Biochemist: The target is the WSC domain of Saccharomyces cerevisiae cell wall integrity and stress response component 3: DFNYEGCYSAADIQSAGLSLKNSYIYQSVSYCQNQCPESAVVALFNGSDCYCGNSVSFLTSLTKSTDSNCGTKCSGWPYQMCGGSSYMNVYVNA

The starting binder is an antibody Fv: VH: QVQLVQSGAEVKKPGASVKVSCKASGYTSTNNLMHWVRQAPGQGLEWMGYIYLDSGFTKYNEKFKGKATMTSDTSASTAYMELSSLRSDDTAVYYCARPDEIKFGPPVYWGQGTTVTVSS VL: DIVMTQSPSTLSASVGDRVTITCKASQSVNKYLAWYQQKPGKAPKLLISDASTLQSGVPSRFSGSGSGTEFTLTISSLQPDDFATYFCQQLGSKRITFGQGTKLEIK

A model of the two together, with the target as the first chain:
């Protein structure tokens, strides 16, 4: 049960310790979440990249960007966004 | 049984255009994604891009932007690929291909191929 | 683009031989690697997905292994129907690329 948290700078998310799980031609928000079922947080980057992390505590110290910076369509499901060239869509496991 | 049937062979002169069709049948619920792949004579396979038939959304291999235009007619379950400003190095077999309807993954259903020959 | 390099380019073998074809990716493609067989004038036929998963209807003498950047296709006992060209394909990026092919010929 992941909920959308926001669009964050890719550099900030990478510095917070999320690591690349996979890149995939058919990437989507749900595919990424399913690849990281025990993770506290997932992030979509650059259309095809899926990141996972085990803690959400870093989010209180980061600044959300506007969602317009996360306008790259998912490579496997072009009806959703999978981040941008410098930003990630972040989802938190409730 | 899923089948992809493509239009017949074409012989064209340089500068012309060609439109290849790919009709899908026998499928059930699917994500409606169709890949296009080409193979020049004696060469390997080269991915050109894909189209979602229901929405018309396309993703192109950068190499083929401006050369290829992919479209669809969802009422006819048909994908189209048009090649413009044909040159002799566009001579190839052009395939449509789809992944499994449920799992995604590598293309498993392939059309028979359409040979496009460009010669003066 | 991720470059997929196959070796050997051509392989001569006899019926009954065990053959191995390798595919190297210029960067990791995770498990997202497929193998195809192609005979002249025919569309490619999917043999293996996800590096090692045999497609339904494909003889068990075909197997695949590997992950990341190195992958192998093995035919345990070559049959006459197996003389063909073999391609790997990666799906572990936002673009699909194929290896250049390995032609398997009768010795």

How does it sit?

Structural biologist: All structures and outcomes here are model predictions, not laboratory measurements. H: and L: mark the heavy and light chains, each numbered sequentially; unprefixed residues are the target's. H:L33, H:H35, H:P99, H:F104, H:G105 and L:L91 surround Y26. The light chain holds I25 and reaches N22, Y24 and Y31, while CDR-H2 meets the loop from K73 to Y79.

Biochemist: With that as the baseline, what does the trial of H:Y52W, L:S93Q and L:K94H give?

Structural biologist: H:Y52 hydrogen-bonds to the G76 backbone and rests on P78, L:S93 pairs backbones with I25, and L:K94 grazes I25, N46 and S48. The variant ranks far lower. Tryptophan covers W77 through Y79 but loses the G76 bond, a possible cause. Glutamine keeps the pairing, and histidine meets S48.

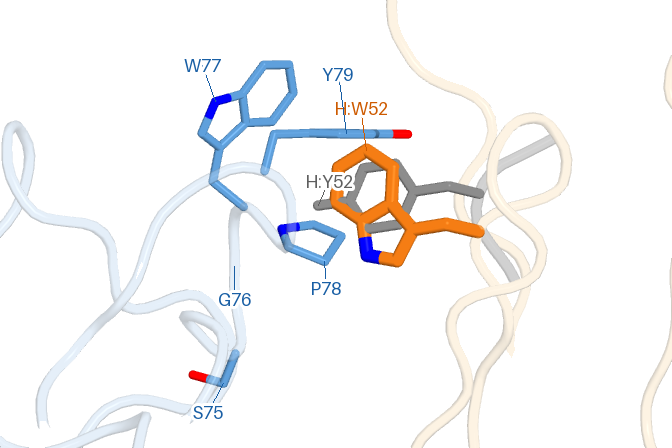
H:Y52W beside S75 through Y79, with the old side chain gray, the new one orange and the target blue. These views use one predicted model apiece and draw its polar contacts as dashes; the discussion ignores those that don't recur across predictions.

Biochemist: What about H:T30P?

Structural biologist: H:T30 has no lasting target contact. Predicted binding is essentially unchanged, and proline makes none either.

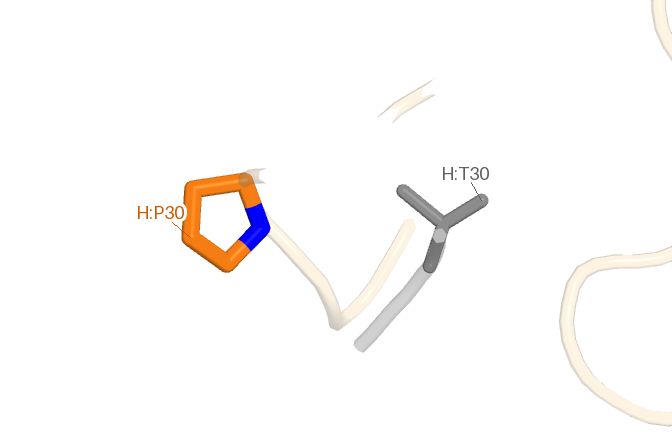
H:T30P, with the old binder overlaid on the new pose and no target residue nearby.

Biochemist: And H:H35I, L:L91I and L:I96V?

Structural biologist: H:H35 hydrogen-bonds to Y26. L:L91 lies against I25 and Y26 and pairs backbones with I25, which L:I96 also touches. The calculation strongly disfavors this set. Both light-chain replacements still reach I25, but Y26 loses its bonds to H:H35 and H:G105, which probably matters.

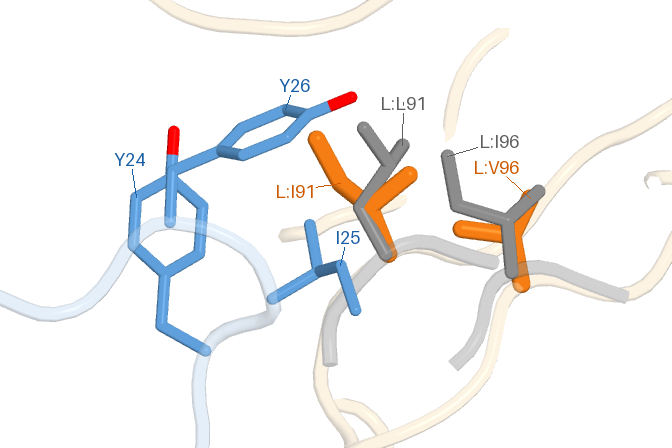
L:L91I and L:I96V beside Y24, I25 and Y26.

Biochemist: How do L:Y32M, L:L91E and L:K94N fare?

Structural biologist: L:Y32 hydrogen-bonds to N22 and Y31, L:L91 holds I25 and Y26, and L:K94 is peripheral. The trial scores far below the baseline. Methionine touches Y24 and Y31 without those bonds, while glutamate and asparagine only skim the target. Charge probably suits the leucine's hydrophobic site poorly, though no substitution is isolated.

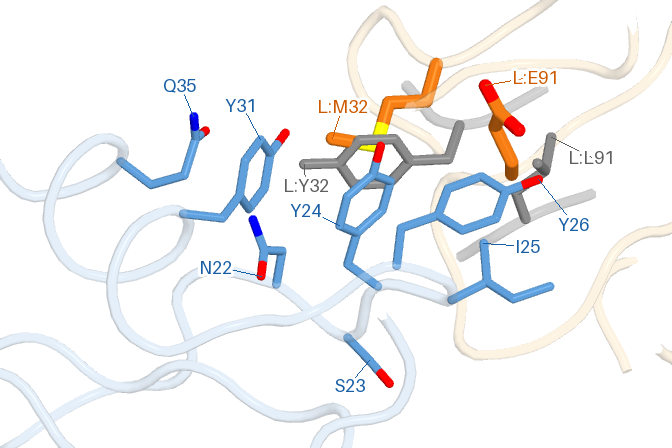
L:Y32M and L:L91E near N22, Y24, I25, Y26 and Y31.

Biochemist: What does H:Y52W do alone?

Structural biologist: It replaces the tyrosine on G76 and P78, and predicted binding is reduced. Tryptophan again trades the G76 bond for contact along W77 through Y79, and H:S55 loses Y79. The larger ring may fit this loop awkwardly.

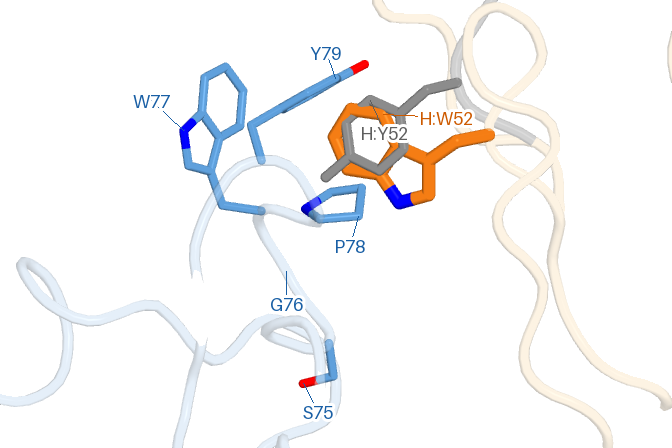
H:Y52W against S75 through Y79.

Biochemist: And H:L33I, H:Y52L and H:G105Y?

Structural biologist: H:L33 touches Y26, the H:G105 backbone hydrogen-bonds to it, and H:Y52 meets G76 and P78. This ranks far lower. The pose is too uncertain for contacts to explain why.

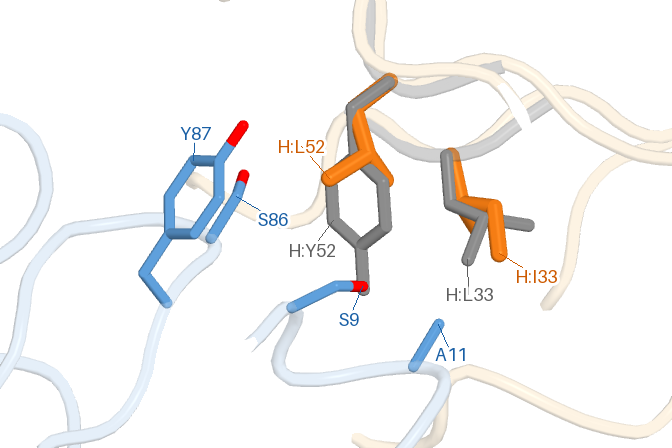
H:Y52L and H:L33I near S9, A11, S86 and Y87, with the old binder overlaid on the new pose.

Biochemist: What about L:L91I by itself?

Structural biologist: The leucine nestles against I25 and Y26, with a backbone bond to I25. Predicted binding is greatly reduced. Isoleucine only brushes that stretch, and hydrogen bonds to N22 and Y79 disappear elsewhere. Branching next to the backbone probably spoils the fit, despite equal size.

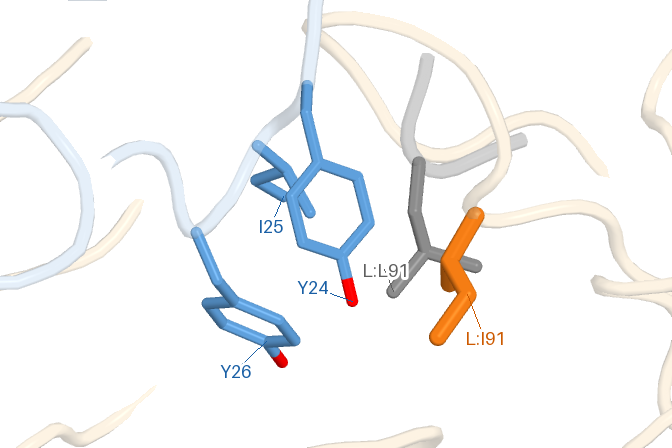
L:L91I beside Y24, I25 and Y26.

Biochemist: And L:N30G, L:K94S and L:R95Q?

Structural biologist: All make glancing contacts: L:N30 with K21 and N22, L:K94 around S48, and L:R95 with I25. The variant ranks about level, so the baseline stays. Glycine loses touch and the others remain marginal, suggesting these side chains contribute little.

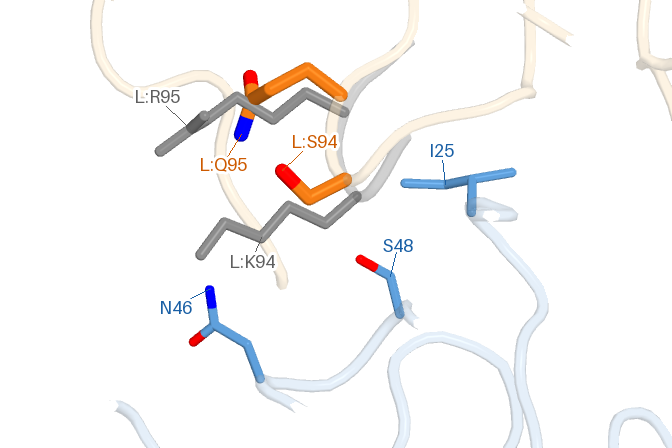
L:K94S and L:R95Q near I25, N46 and S48.

Biochemist: What comes of H:F57V, L:G92R and L:K94T?

Structural biologist: H:F57 rests on K73 and P78, L:G92 grazes S23 and Y24, and L:K94 skims the edge. The set scores far below the baseline. No reliable pose emerges, leaving the cause open.

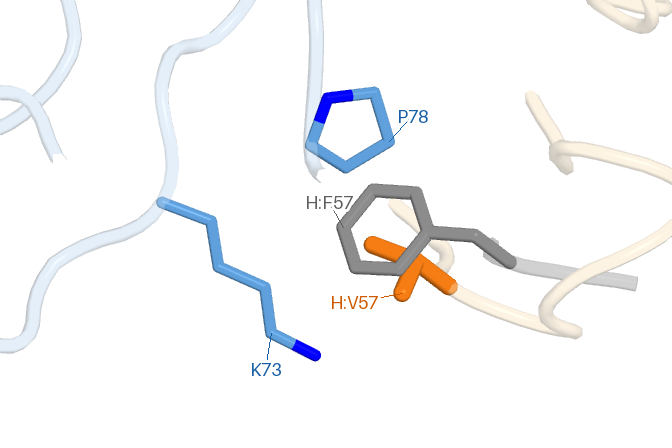
H:F57V beside K73 and P78.

Biochemist: And H:T30P, H:Y52F, H:F104L and L:R95Q?

Structural biologist: H:Y52 meets G76 and P78, H:F104 touches Y26, L:R95 grazes I25, and H:T30 stands clear. This ranks higher and becomes the baseline. Phenylalanine lies against G76 and P78 without the hydrogen bond, while leucine keeps Y26 and adds G76. The other substitutions add no contact and appear in earlier neutral trials, so nonpolar packing around G76 is a plausible, unproven reason.

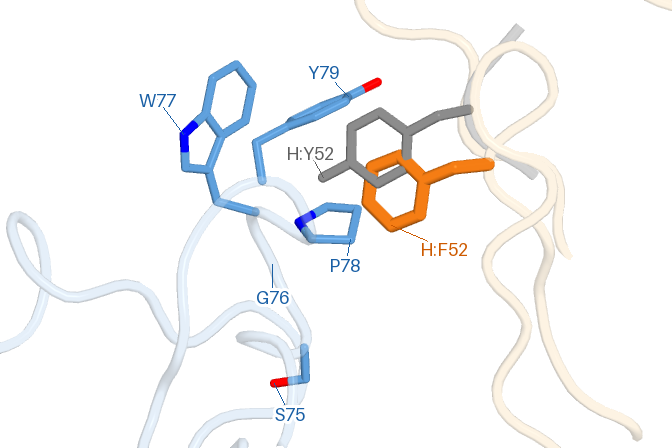
H:Y52F beside S75 through Y79.

Biochemist: From there, what does H:H35Y do?

Structural biologist: The histidine both presses against and hydrogen-bonds to Y26. The substitution is strongly disfavored by the calculation. Tyrosine keeps those interactions, but H:F52 and H:L104 lose G76, so its bulk may shift the surrounding fit.

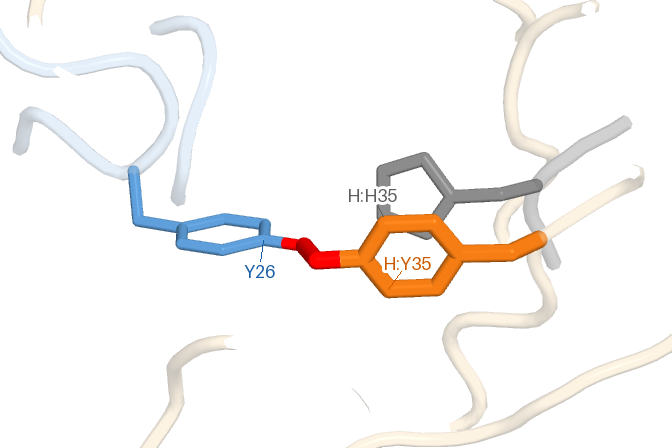
H:H35Y beside Y26.

Biochemist: How about H:F57D, L:L91I and L:I96W?

Structural biologist: H:F57 covers K73 and P78, L:L91 meets I25 and Y26, and L:I96 touches I25. Predicted binding is greatly reduced. There is no trustworthy pose to interpret, though L:L91I is already costly alone.

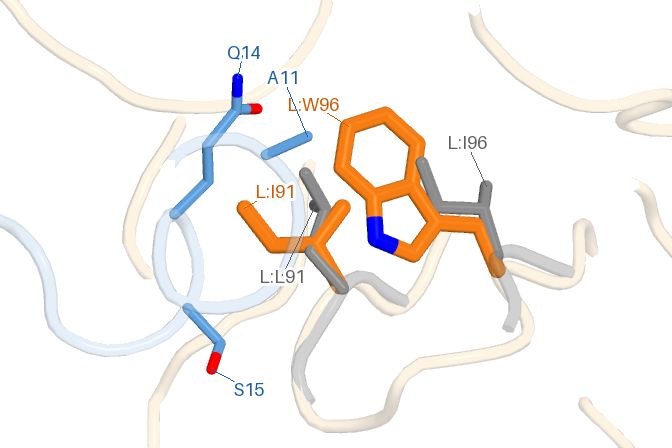
L:L91I and L:I96W near A11, Q14 and S15, with the old binder overlaid on the new pose.

Biochemist: And H:I102E?

Structural biologist: H:I102, in CDR-H3, has no persistent target contact. The trial scores about level and is not kept. Glutamate also stays clear, which may explain why its charge is tolerated.

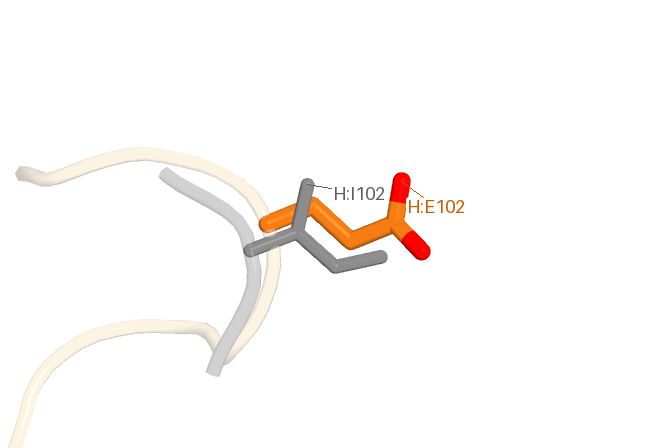
H:I102E, with no target residue close enough to show.

Biochemist: What about H:S55A?

Structural biologist: In this baseline, H:S55 touches Y79 but no longer hydrogen-bonds to it. The variant ranks slightly higher and is carried forward. Alanine keeps the contact, perhaps sparing the cost of stripping water from an unpaired hydroxyl.

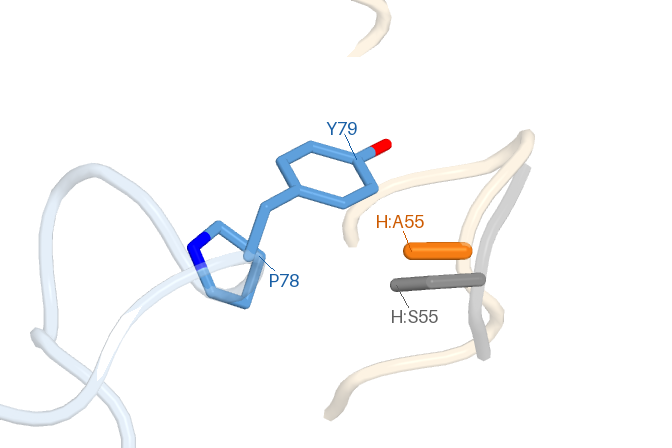
H:S55A beside P78 and Y79.

Biochemist: And H:G105L, L:K31F, L:L91M and L:K94L?

Structural biologist: H:G105 bonds to Y26, L:K31 grazes Y31, L:L91 holds I25 and Y26, and L:K94 now rests on N46. The set ranks far lower. Those contacts largely survive, although L:L94 moves to S48 and S75. L:S93 loses its backbone pairing with I25, possibly through crowding, but no single substitution can be blamed.

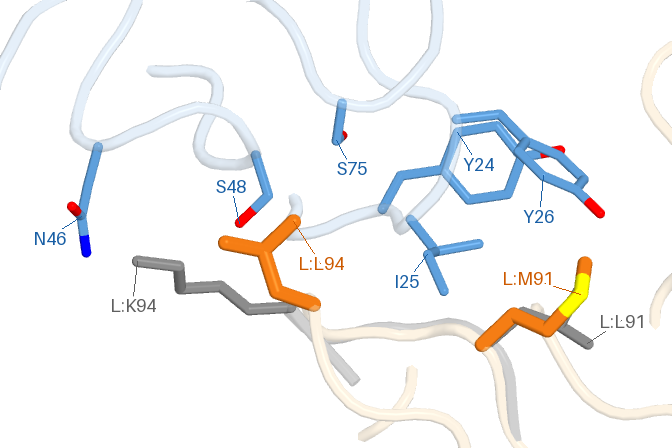
L:L91M and L:K94L near I25, Y26, N46, S48 and S75.

Biochemist: How do H:D54I, L:K94R and L:Q95Y compare?

Structural biologist: H:D54 now only brushes Y79, L:K94 touches N46, and L:Q95 skims I25. Predicted binding is about unchanged, and the baseline stands. The replacements all make only faint contact, consistent with a tolerant rim.

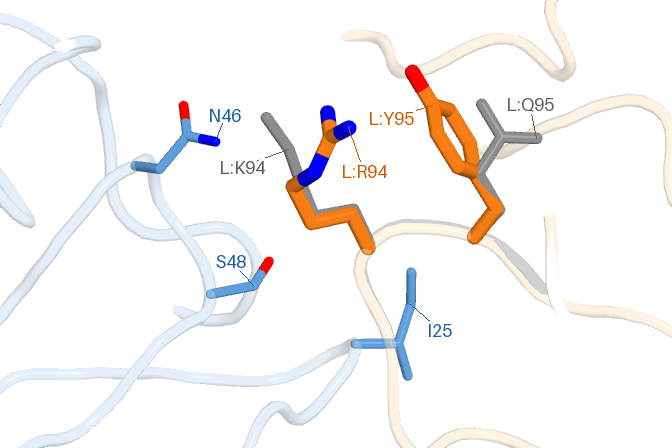
L:K94R and L:Q95Y near I25, N46 and S48.

Biochemist: And H:M34I, H:D100P and L:K94S?

Structural biologist: Only L:K94 has a steady contact, with N46. The calculation favors this set, making it the baseline. Serine merely grazes I25 and S48 and the others stay clear, so contacts do not explain the gain. Proline might stiffen CDR-H3, but that is conjecture.

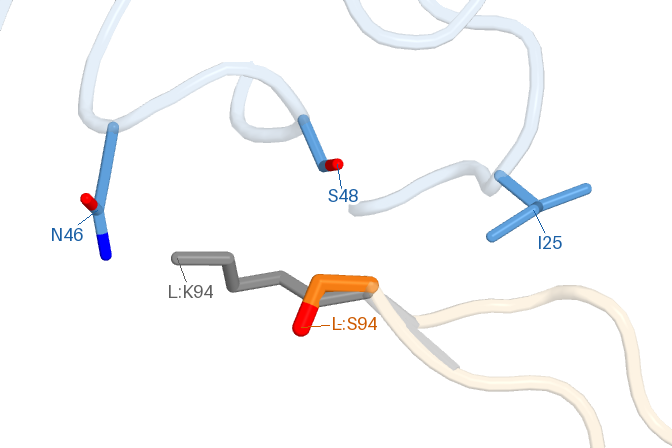
L:K94S near I25, N46 and S48.

Biochemist: What about H:D54G, H:A55S, H:V108P and L:N30G?

Structural biologist: H:A55 rests on Y79, H:D54 brushes it, L:N30 grazes K21 and N22, and H:V108 stands clear. The trial scores slightly below the baseline. Serine still meets Y79, and L:G30 loses touch. Restoring the hydroxyl may contribute, given the earlier preference for alanine.

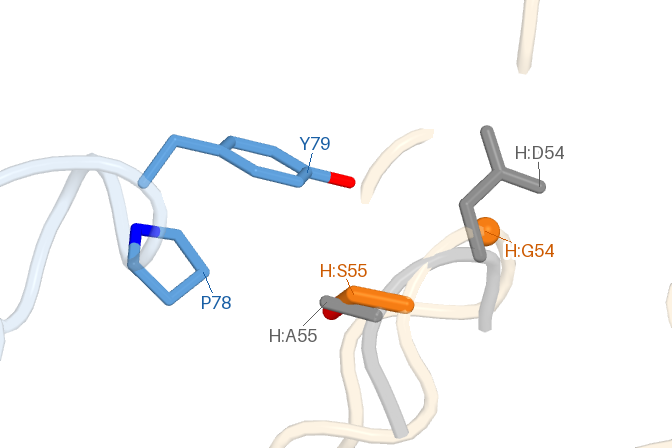
H:A55S and H:D54G beside P78 and Y79.

Biochemist: And L:Q95Y alone?

Structural biologist: The glutamine only skims I25. Predicted binding is about unchanged, so the substitution is not kept. Tyrosine also just grazes I25, apparently finding little use for its ring.

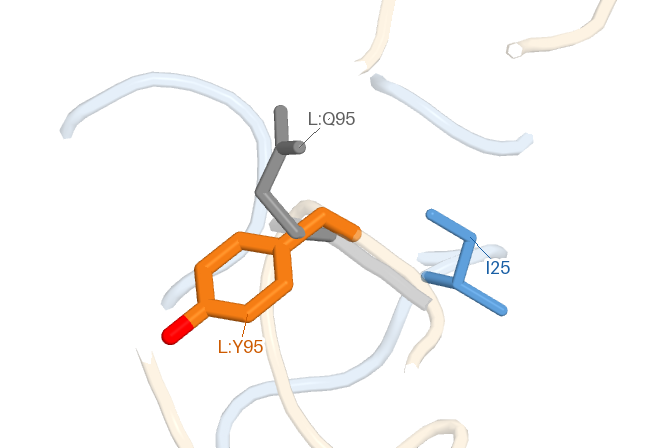
L:Q95Y beside I25.

Biochemist: Which design ranks highest overall?

Structural biologist: The one carrying H:T30P, H:M34I, H:Y52F, H:S55A, H:D100P, H:F104L, L:K94S and L:R95Q. It scores far above the start, with a confidently predicted interface. Its sequence is: VH: QVQLVQSGAEVKKPGASVKVSCKASGYTSPNNLIHWVRQAPGQGLEWMGYIFLDAGFTKYNEKFKGKATMTSDTSASTAYMELSSLRSDDTAVYYCARPPEIKLGPPVYWGQGTTVTVSS VL: DIVMTQSPSTLSASVGDRVTITCKASQSVNKYLAWYQQKPGKAPKLLISDASTLQSGVPSRFSGSGSGTEFTLTISSLQPDDFATYFCQQLGSSQITFGQGTKLEIK

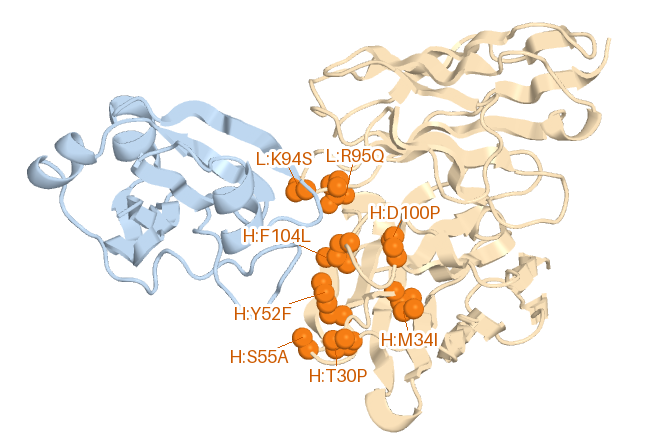
The final complex, with the target pale blue, the binder pale orange and the substituted side chains as orange spheres.

Biochemist: So what does this target want from a binder?

Structural biologist: The predictions favor a close fit around I25 and Y26. For Y26, that means hydrogen bonds from histidine H:H35 and the backbone of H:G105, with leucines H:L33, H:L104 and L:L91 around the ring. For I25, it means backbone pairing with L:L91 and L:S93, plus aliphatic contact from L:I96. Nearby, L:Y32 supplies a ring and hydrogen bonds to N22 and Y31, though several of these positions change only in combination.

Along K73 to Y79, the favored design uses the aromatics H:Y50, H:F52 and H:F57, with a small nonpolar H:A55 against Y79. The rim positions L:S94 and L:Q95 appear more permissive. The clearest things to avoid are tryptophan in place of H:F52, tyrosine in place of H:H35 and isoleucine in place of L:L91. Every trial that replaces that leucine ranks far lower.